# Antibody mutations at the surface of a DUF427 protein

The target was a DUF427 domain-containing protein from Actinomycetes: MPKAVWNDVVVAESDDIVVLEGNKYFPRASVREDVLRPSEKHTVCLWKGRASYYSLELDGERAENAVVYYPEPKPDARTIADRVYFTRDIKILD

The starting binder was an antibody Fv: VH: QVQLVQSGAEVKKPGASVKVSCKASGYTFTDYLMHWVRQAPGQGLEWMGYINPDNGKAKYNEKFKGKATMTSDTSASTAYMELSSLRSDDTAVYYCARSSRPGGFFGYWGQGTTVTVSS VL: DIVMTQSPSTLSASVGDRVTITCKASQSIIKYLAWYQQKPGKAPKLLISDASTLQSGVPSRFSGSGSGTEFTLTISSLQPDDFATYFCQQHYSRSRTFGQGTKLEIK

Here is the predicted structure of the unmutated complex.
């Protein structure tokens, strides 16, 4: 079962993974709510749409903008709806 | 085969400092955090913190901030923990431990280093 | 910090007995609980992760169960090698915490 691991802490795990452009997308519901923090960062992908971000925070440690999602994905990216992927600070282990 | 080999027992007086080493072998040293756990005589286990050998950053249990300093030397595949301003209640066995995949629990332990602080 | 409370603190048993050790967490840790065995003068040995996942090389007489706040370690038929102290540990938060230990002694 794939797991997203932040400094030896599992922050998400699921067998329900979508891979898009080499990124592993976890169901949003599989992510531990207690570690998520809102972010105002956005970026635009021409074919996926507008990406939004969360930061991670646990026990005084923070990973800025470590969680990426598309709240309104364009039609060709609908498979990543309600999913997140994790950036470089987070290891994905199978 | 993963091995963690710690430096030998230490006897110190109050107010001194001690530096315990943990030499790792059998895996890529920078791929894993190195944790430190203490056990006072007749007591349970207490997590002290970790060093990330890849970026040199440490994270401490609040109880040990200012007491412990955790470092690593990637060229020697060795982690270190220094305890400062030693008191008698710092007398304990100190273990280094490496997480098992995916993380959070410890499949690999050093043999322990006994630090005795007595006047 | 998440407080881990083990019971009993000491358990006397005979070879062949079925024994159960309980670990309670002060908040839900879902399944992120490990069990360790420690013999005098030795480092702890990992037995179980994720509440019930038996580690490689650990005898099948050891089993773990539970979720949320209550967890158990069971030894189905106690062997001479099993007399030791057992610790639970949560791996849900970064500040890892251990139970106070359960000493399993020969009766």
């Amino acid at each position: 079962m794939p797991k997203a691991v932040w400094n030896d802490v599992v922050v998400a795990e699921s067998d329900d993974i979508v891979v898009l452009e080499g990124n592993k997308y976890f169901p949003r519901a599989s992510v531990r709510e207690d570690v998520l923090r809102p972010s105002e960062k956005h970026t635009v992908c021409l074919w996926k749409g507008r990406a939004s971000y969360y930061s991670l925070e646990l026990d005084g440690e923070r990973a800025e903008n470590a969680v990426v999602y598309y709240p309104e994905p364009k039609p060709d990216a609908r498979t990543i709806a309600d999913r997140v992927y994790f950036t470089r600070d987070i290891k994905i282990l199978d | 085969q993963v091995q963690l080999v710690q430096s030998g027992a230490e006897v110190k007086k109050p107010g001194a400092s001690v530096k315990v080493s943990c030499k790792a072998s059998g895996y890529t040293f920078t791929d894993y955090l190195m944790h430190w756990v203490r056990q006072a005589p007749g007591q349970g286990l207490e997590w002290m913190g970790y060093i990330n050998p890849d970026n040199g950053k440490a994270k401490y249990n609040e109880k040990f901030k200012g007491k412990a300093t955790m470092t690593s030397d990637t060229s020697a595949s060795t982690a270190y923990m220094e305890l400062s301003s030693l008191r008698s209640d710092d007398t304990a066995v100190y273990y280094c431990a490496r997480s098992s995949r995916p993380g959070g629990f410890f499949g690999y332990w050093g043999q322990g280093t006994t630090v005795t602080v007595s006047s | 910090d998440i407080v881990m409370t083990q019971s009993p603190s000491t358990l006397s048993a005979s070879v062949g007995d079925r024994v159960t050790i309980t670990c309670k967490a002060s908040q839900s840790i879902i399944k992120y609980l490990a069990w360790y065995q420690q013999k005098p003068g030795k480092a702890p040995k990992l037995l179980i992760s994720d509440a019930s996942t038996l580690q490689s090389g650990v005898p099948s007489r050891f089993s773990g169960s539970g979720s949320g706040t209550e967890f158990t370690l069971t030894i189905s038929s106690l062997q001479p090698d099993d007399f030791a102290t057992y610790f639970c540990q949560q791996h849900y938060s970064r500040s890892r915490t251990f139970g106070q230990g359960t000493k399993l002694e020969i009766k």

Binder residues are labelled HC (heavy chain) or LC (light chain) and numbered sequentially along each chain. The site consisted mainly of target strands and loops. One stretch placed Asn7 and Asp8 beside the hydrophobic Val9 and Val10, and another placed Leu58 beside the acidic Asp59 and Glu61.

All structures and binding outcomes here are predictions, with no experimental measurements behind them. Each mutant was built from, and compared with, the best design so far, called the incumbent.

## HC Leu33 to Asn and LC Arg94 to Lys

HC Leu33 lay against target Asn7 and Asp8, while LC Arg94 hydrogen-bonded to target Leu58 and Asp59 and formed a salt bridge with Glu61. The mutant was predicted to bind far less avidly than the incumbent. It yielded no reliable structure, leaving lost hydrophobic packing and lysine's shorter reach as possible causes.

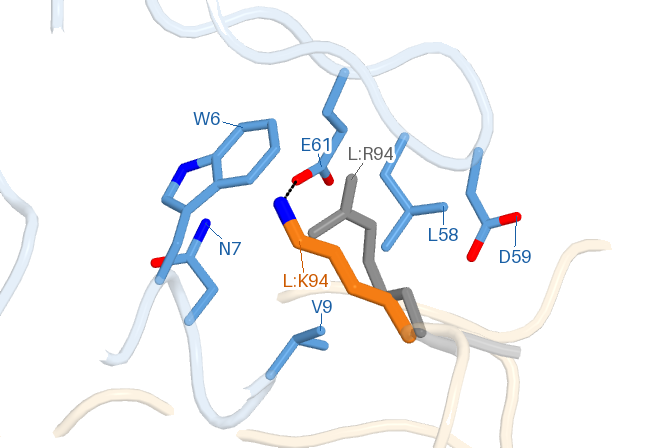
LC Arg94 to Lys, with the old side chain gray, the new one orange, and target residues including Leu58, Asp59 and Glu61 blue. Here and below, any dashes link polar atoms that lie close in one sampled model; the discussion ignores those that don't recur across predictions.

## LC Tyr92 to Val and LC Ser93 to Pro

LC Tyr92 rested on target Arg32 and bonded to it through the backbone; LC Ser93 grazed target Val9, Leu58 and Asp59. After these mutations, the binder was expected to bind much more loosely. Its placement was uncertain, but removing the ring or constraining the backbone with proline could have unsettled the loop.

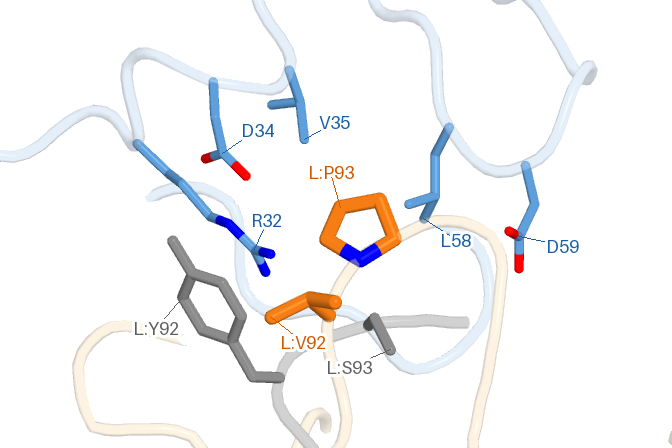
LC Tyr92 to Val and LC Ser93 to Pro, with target Arg32, Asp34 and Asp59.

## HC Ser99 to Gly and LC Tyr92 to Phe

HC Ser99 hydrogen-bonded to target Asp8, and LC Tyr92 contacted target Arg32. All told, this variant was modelled as binding far more weakly, without a dependable pose. Each mutation removed a hydroxyl, and either loss might have mattered.

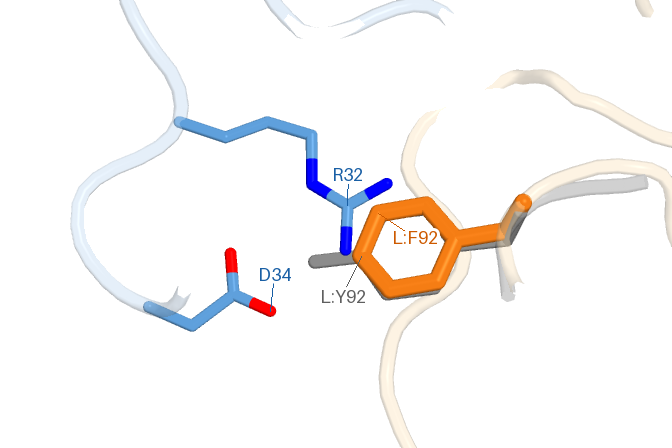
LC Tyr92 to Phe, with target Arg32 and Asp34.

## HC Ser99 to Glu and HC Pro102 to Gln

HC Ser99 bonded to target Asp8, while HC Pro102 leaned on target Lys3. The mutant was predicted to bind less avidly than the incumbent. Its contacts could not be assigned, although glutamate beside Asp8 would plausibly be repelled.

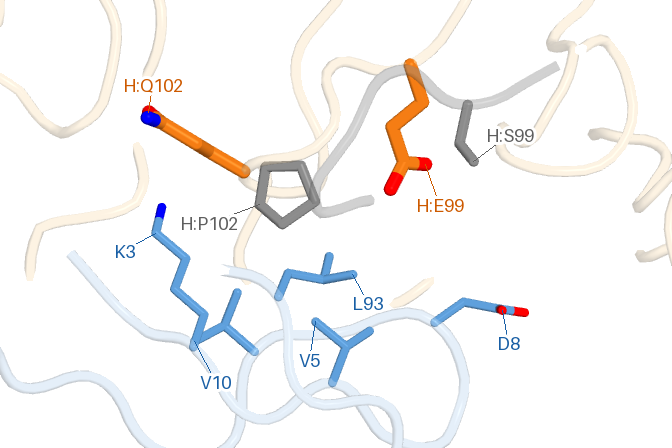
HC Ser99 to Glu and HC Pro102 to Gln, with target Lys3 and Asp8.

## HC Ser99 to Arg and LC Arg94 to Leu

HC Ser99 offered target Asp8 a neutral partner, and LC Arg94 paired with target Glu61. After both mutations, computed binding was much tighter, and this mutant became the incumbent.

HC Arg99 formed a salt bridge with Asp8, despite nearby target Lys91. LC Leu94 kept the backbone bond to target Asp59 and nestled against Asn7, Val9, Leu58, Asp59 and Glu61, while HC Lys59 took over the Glu61 salt bridge. Charge pairing and hydrophobic packing may both have helped.

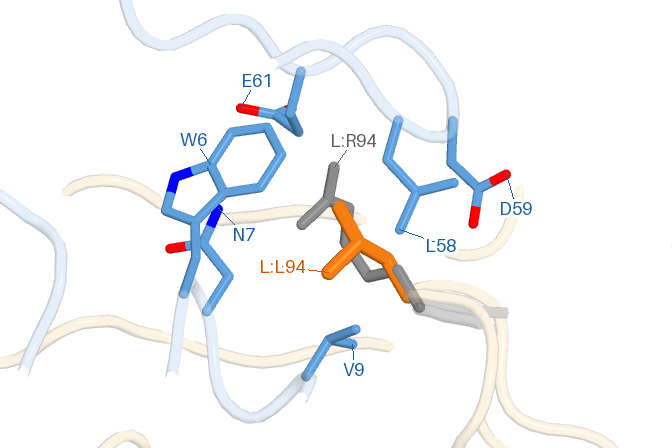
LC Arg94 to Leu, with target Asn7, Val9, Leu58 and Glu61.

## HC Arg99 to Tyr

HC Arg99 held target Asp8 through packing and charge. The tyrosine variant was predicted to bind far more weakly. The ring still touched Asp8, but the salt bridge disappeared, as did a backbone bond from HC Pro102 to target Lys3. Bulk apparently could not replace charge.

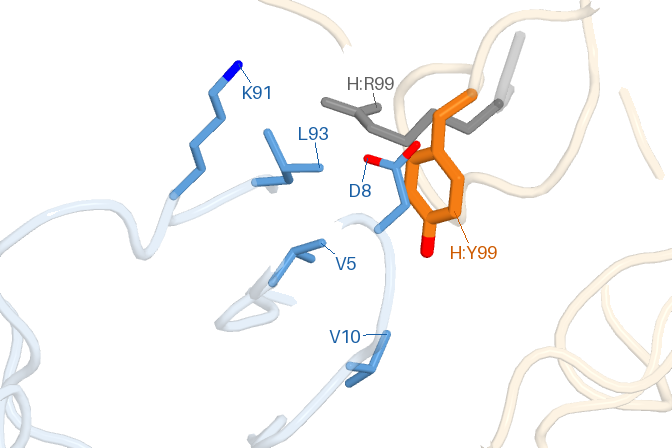
HC Arg99 to Tyr, with target Asp8, Lys91 and Leu93.

## HC Lys59 to Glu and HC Arg99 to Lys

HC Lys59 and HC Arg99 formed salt bridges with target Glu61 and Asp8, respectively. The mutant was expected to bind far less avidly than the incumbent, and no trustworthy complex emerged. Glutamate facing an acidic patch was a likely liability, so lysine at HC 99 could not be judged separately.

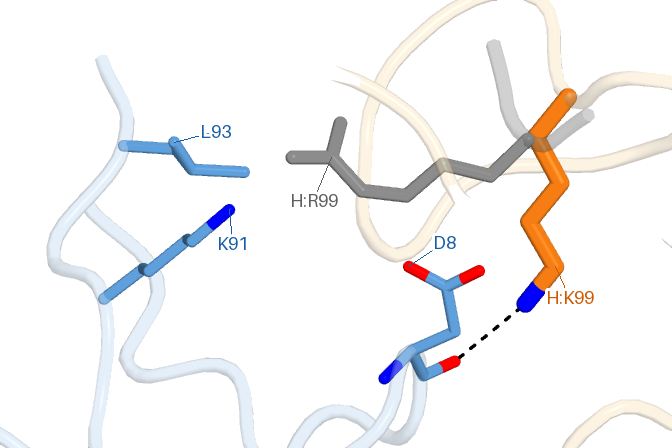
HC Arg99 to Lys, with target Asp8, Lys91 and Leu93.

## LC Arg96 to Tyr

LC Arg96 hydrogen-bonded to the backbone of target Asp8. After the mutation, the binder was predicted to bind more loosely. Tyrosine bonded to the target Asn7 backbone instead and lay against Val9. These contacts, with others gained elsewhere, perhaps failed to offset losing a positive charge near Asp8.

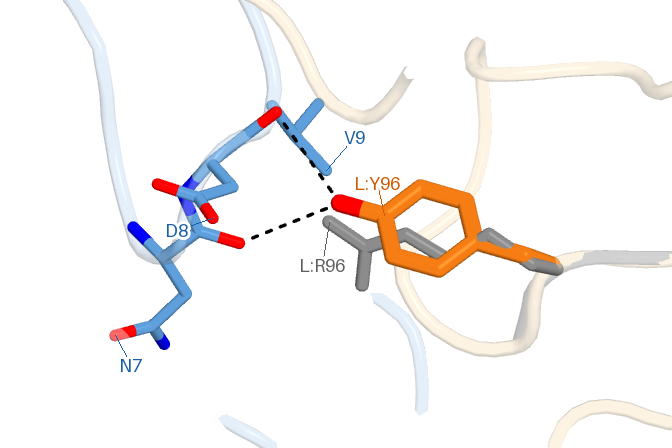
LC Arg96 to Tyr, with target Asn7, Asp8 and Val9.

## LC His91 to Asp

LC His91 only brushed target Val9. The aspartate variant was computed to bind far more weakly and could not be placed reliably. A carboxylate was probably costly between hydrophobic Val9 and acidic Asp8.

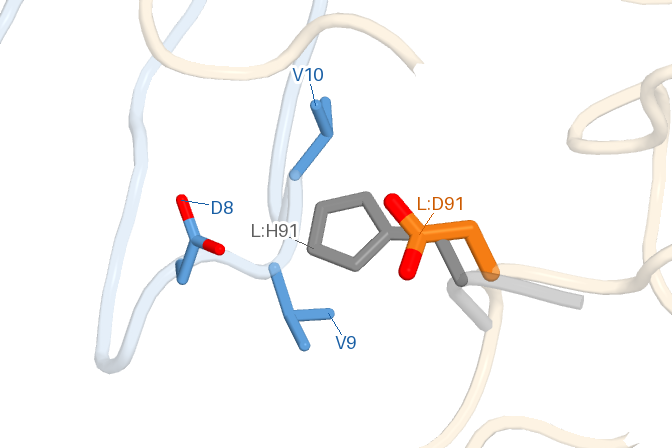
LC His91 to Asp, with target Asp8, Val9 and Val10.

## LC Ser95 to Ala

LC Ser95 bonded to target Asp59 through its backbone. The mutant was expected to bind about as avidly as the incumbent, which was retained. Alanine made the same bond, suggesting that the hydroxyl was dispensable.

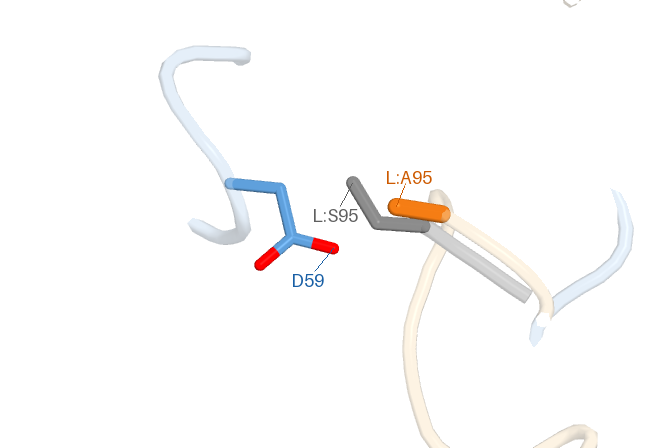
LC Ser95 to Ala, with target Asp59.

## HC Gly103 to Asp and LC Leu94 to Arg

HC Gly103 had no persistent target contact, whereas LC Leu94 spanned both stretches of the site. After these mutations, modelled binding was much looser. LC Arg94 regained the salt bridge with target Glu61 but lacked leucine's packing against Asn7 and Val9, and HC Lys59 lost its bond to target Asp59. HC Asp103 merely skimmed target Lys3 and Leu93. Lost packing was a plausible cause, though replacing glycine could also have strained its loop.

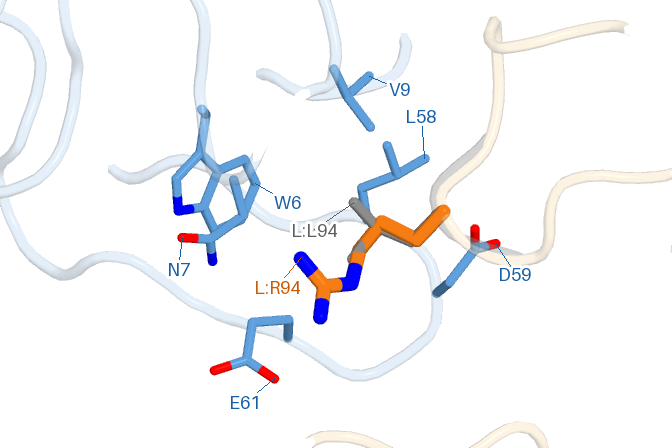
LC Leu94 to Arg, with target Asn7, Val9, Asp59 and Glu61.

## HC Arg99 to Ala

HC Arg99 paired with target Asp8. Overall, the alanine variant was predicted to bind more weakly. Its methyl group scarcely reached Asp8, again pointing to the salt bridge's value. The penalty was smaller than with tyrosine, perhaps because no large ring had to be accommodated.

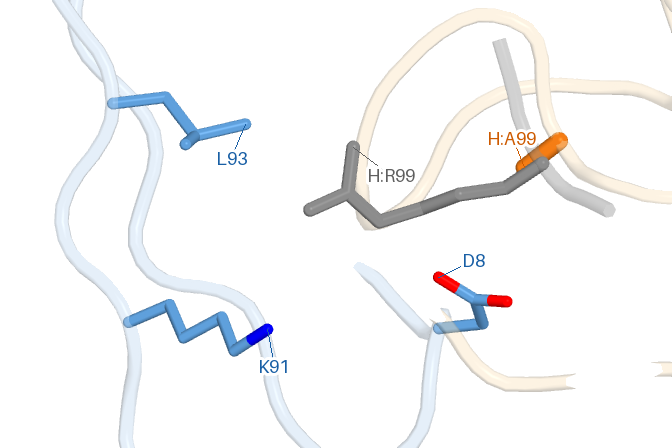
HC Arg99 to Ala, with target Asp8, Lys91 and Leu93.

## HC Arg101 to Asp and HC Gly104 to Val

HC Arg101 and HC Gly104 made only glancing contact with target Leu93 and Asp8, respectively. The mutant was predicted to bind more avidly and became the incumbent. HC Val104 pressed against target Val5, Asp8 and Val10, and HC Arg99 gained contact with Leu93. Added hydrophobic packing seemed the likeliest reason, although HC Asp101, which had no lasting target contact, might have acted indirectly.

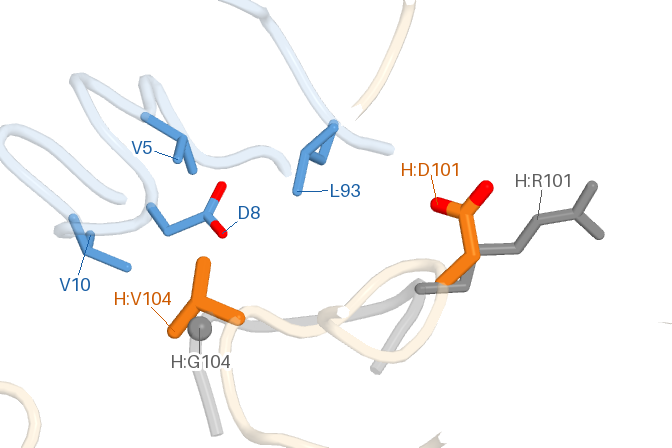
HC Arg101 to Asp and HC Gly104 to Val, with target Val5, Asp8, Val10 and Leu93.

## LC Arg96 to Val

LC Arg96 now bonded to the backbones of target Asn7 and Asp8. After the mutation, the binder was expected to bind much more loosely. No clear pose resulted, but valine's side chain, unlike arginine's or tyrosine's, cannot hydrogen-bond, which may explain the large penalty.

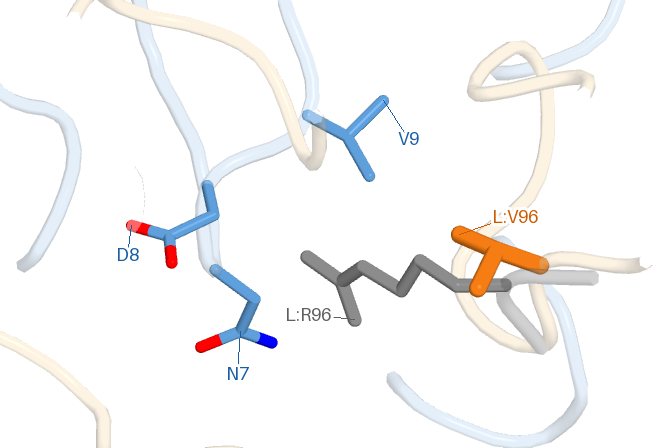
LC Arg96 to Val, with target Asn7, Asp8 and Val9.

## HC Arg99 to Asn and LC His91 to Phe

HC Arg99 engaged target Asp8 and Leu93; LC His91 now bonded to the Asp8 backbone and rested on target Val9. All told, the variant was computed to bind far more weakly. HC Asn99 replaced the salt bridge with a hydrogen bond, and LC Phe91 made little contact. LC Leu94 lost its packing against Val9, and LC Ser95 its bond to target Asp59. Lost charge, a displaced loop or both could have been responsible.

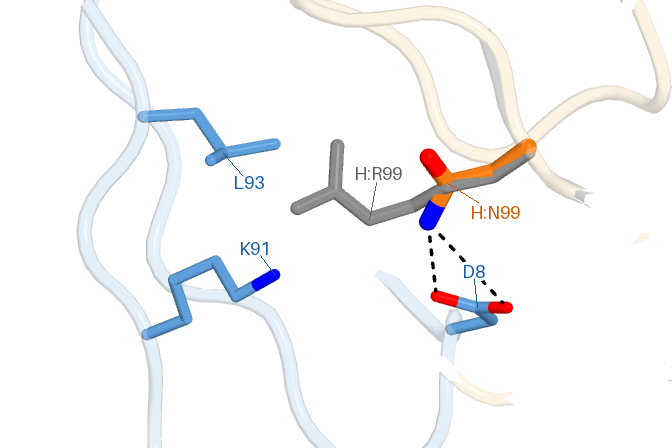
HC Arg99 to Asn, with target Asp8, Lys91 and Leu93.

## HC Lys59 to Arg

HC Lys59 bonded to the target Asp59 backbone and paired with Glu61. The mutant was predicted to bind much as the incumbent did and was not carried forward. Arginine kept both interactions and added packing against Asp59, so either cation seemed adequate.

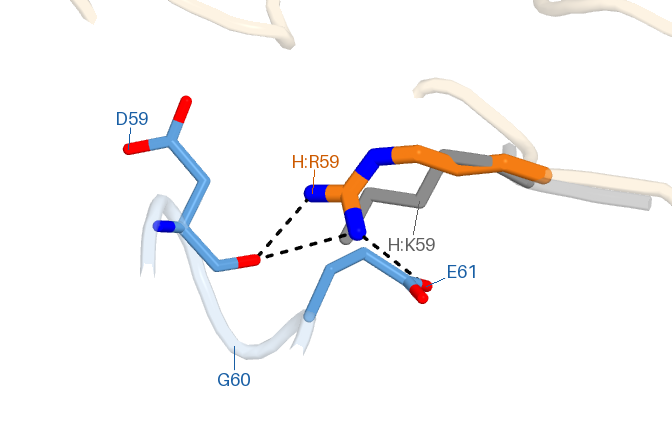
HC Lys59 to Arg, with target Asp59, Gly60 and Glu61.

## LC His91 to Ala

LC His91 touched target Val9 and hydrogen-bonded to the Asp8 backbone. After the mutation, the binder was predicted to bind tighter and became the incumbent. Alanine hardly reached Val9, but LC Arg96 settled against Asp8 while giving up its bond to target Asn7. A small neutral residue may have freed room, without aspartate's charge or phenylalanine's bulk.

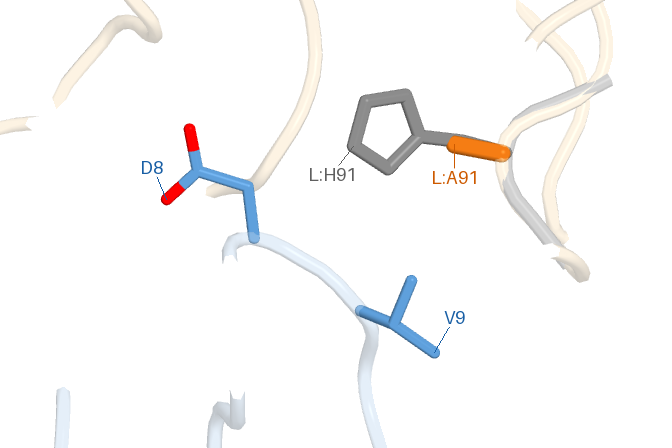
LC His91 to Ala, with target Asp8 and Val9.

## LC Ser95 to Asp

LC Ser95 still made its backbone bond to target Asp59. On balance, the variant was modelled as binding about the same, so the incumbent stayed. Aspartate kept the bond and lay against Asp59 despite their like charges, while HC Lys59 lost its salt bridge with target Glu61. As with alanine, the backbone appeared to matter most.

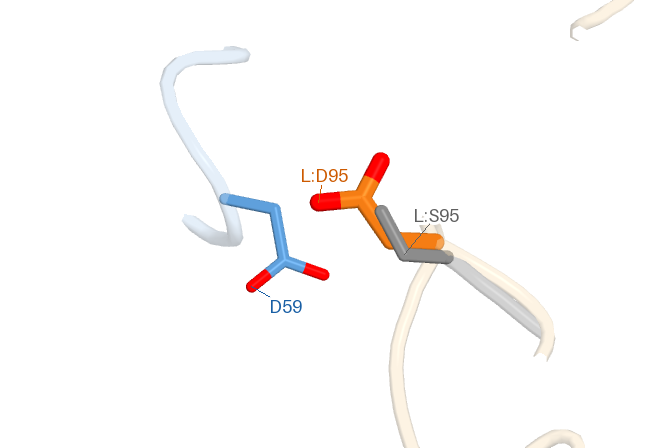
LC Ser95 to Asp, with target Asp59.

## The resulting design and the target's preferences

The best design carried HC Ser99 to Arg, HC Arg101 to Asp, HC Gly104 to Val, LC His91 to Ala and LC Arg94 to Leu, and was predicted to bind far more strongly than the start: VH: QVQLVQSGAEVKKPGASVKVSCKASGYTFTDYLMHWVRQAPGQGLEWMGYINPDNGKAKYNEKFKGKATMTSDTSASTAYMELSSLRSDDTAVYYCARRSDPGVFFGYWGQGTTVTVSS VL: DIVMTQSPSTLSASVGDRVTITCKASQSIIKYLAWYQQKPGKAPKLLISDASTLQSGVPSRFSGSGSGTEFTLTISSLQPDDFATYFCQQAYSLSRTFGQGTKLEIK

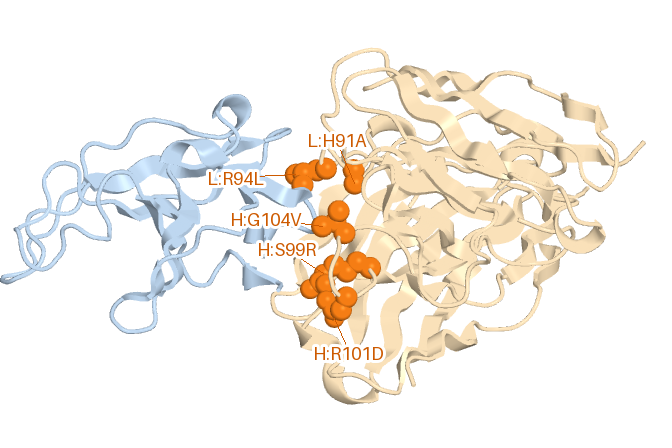
The final complex, with the target pale blue, the binder pale orange, and side chains differing from the start as orange spheres.

The predictions favored positive side chains facing the target's acids: arginine at HC 99 and LC 96 around Asp8, and lysine or arginine at HC 59 beside Glu61. They also favored aliphatic packing, with LC Leu94 against target Val9 and Leu58 and HC Val104 against target Val5, Val9 and Val10, though neither mutation was tested alone. HC Leu33 and LC Tyr92 seemed worth keeping, likewise on evidence from paired mutations. LC 91 did best when small and neutral, while LC 95, which bonded through its backbone, accepted serine, alanine or aspartate.

The predictions argued against replacing either arginine near target Asp8 and against an acid at LC 91. Less directly, they also discouraged acids at HC 59 or HC 99 and positive side chains at LC 94.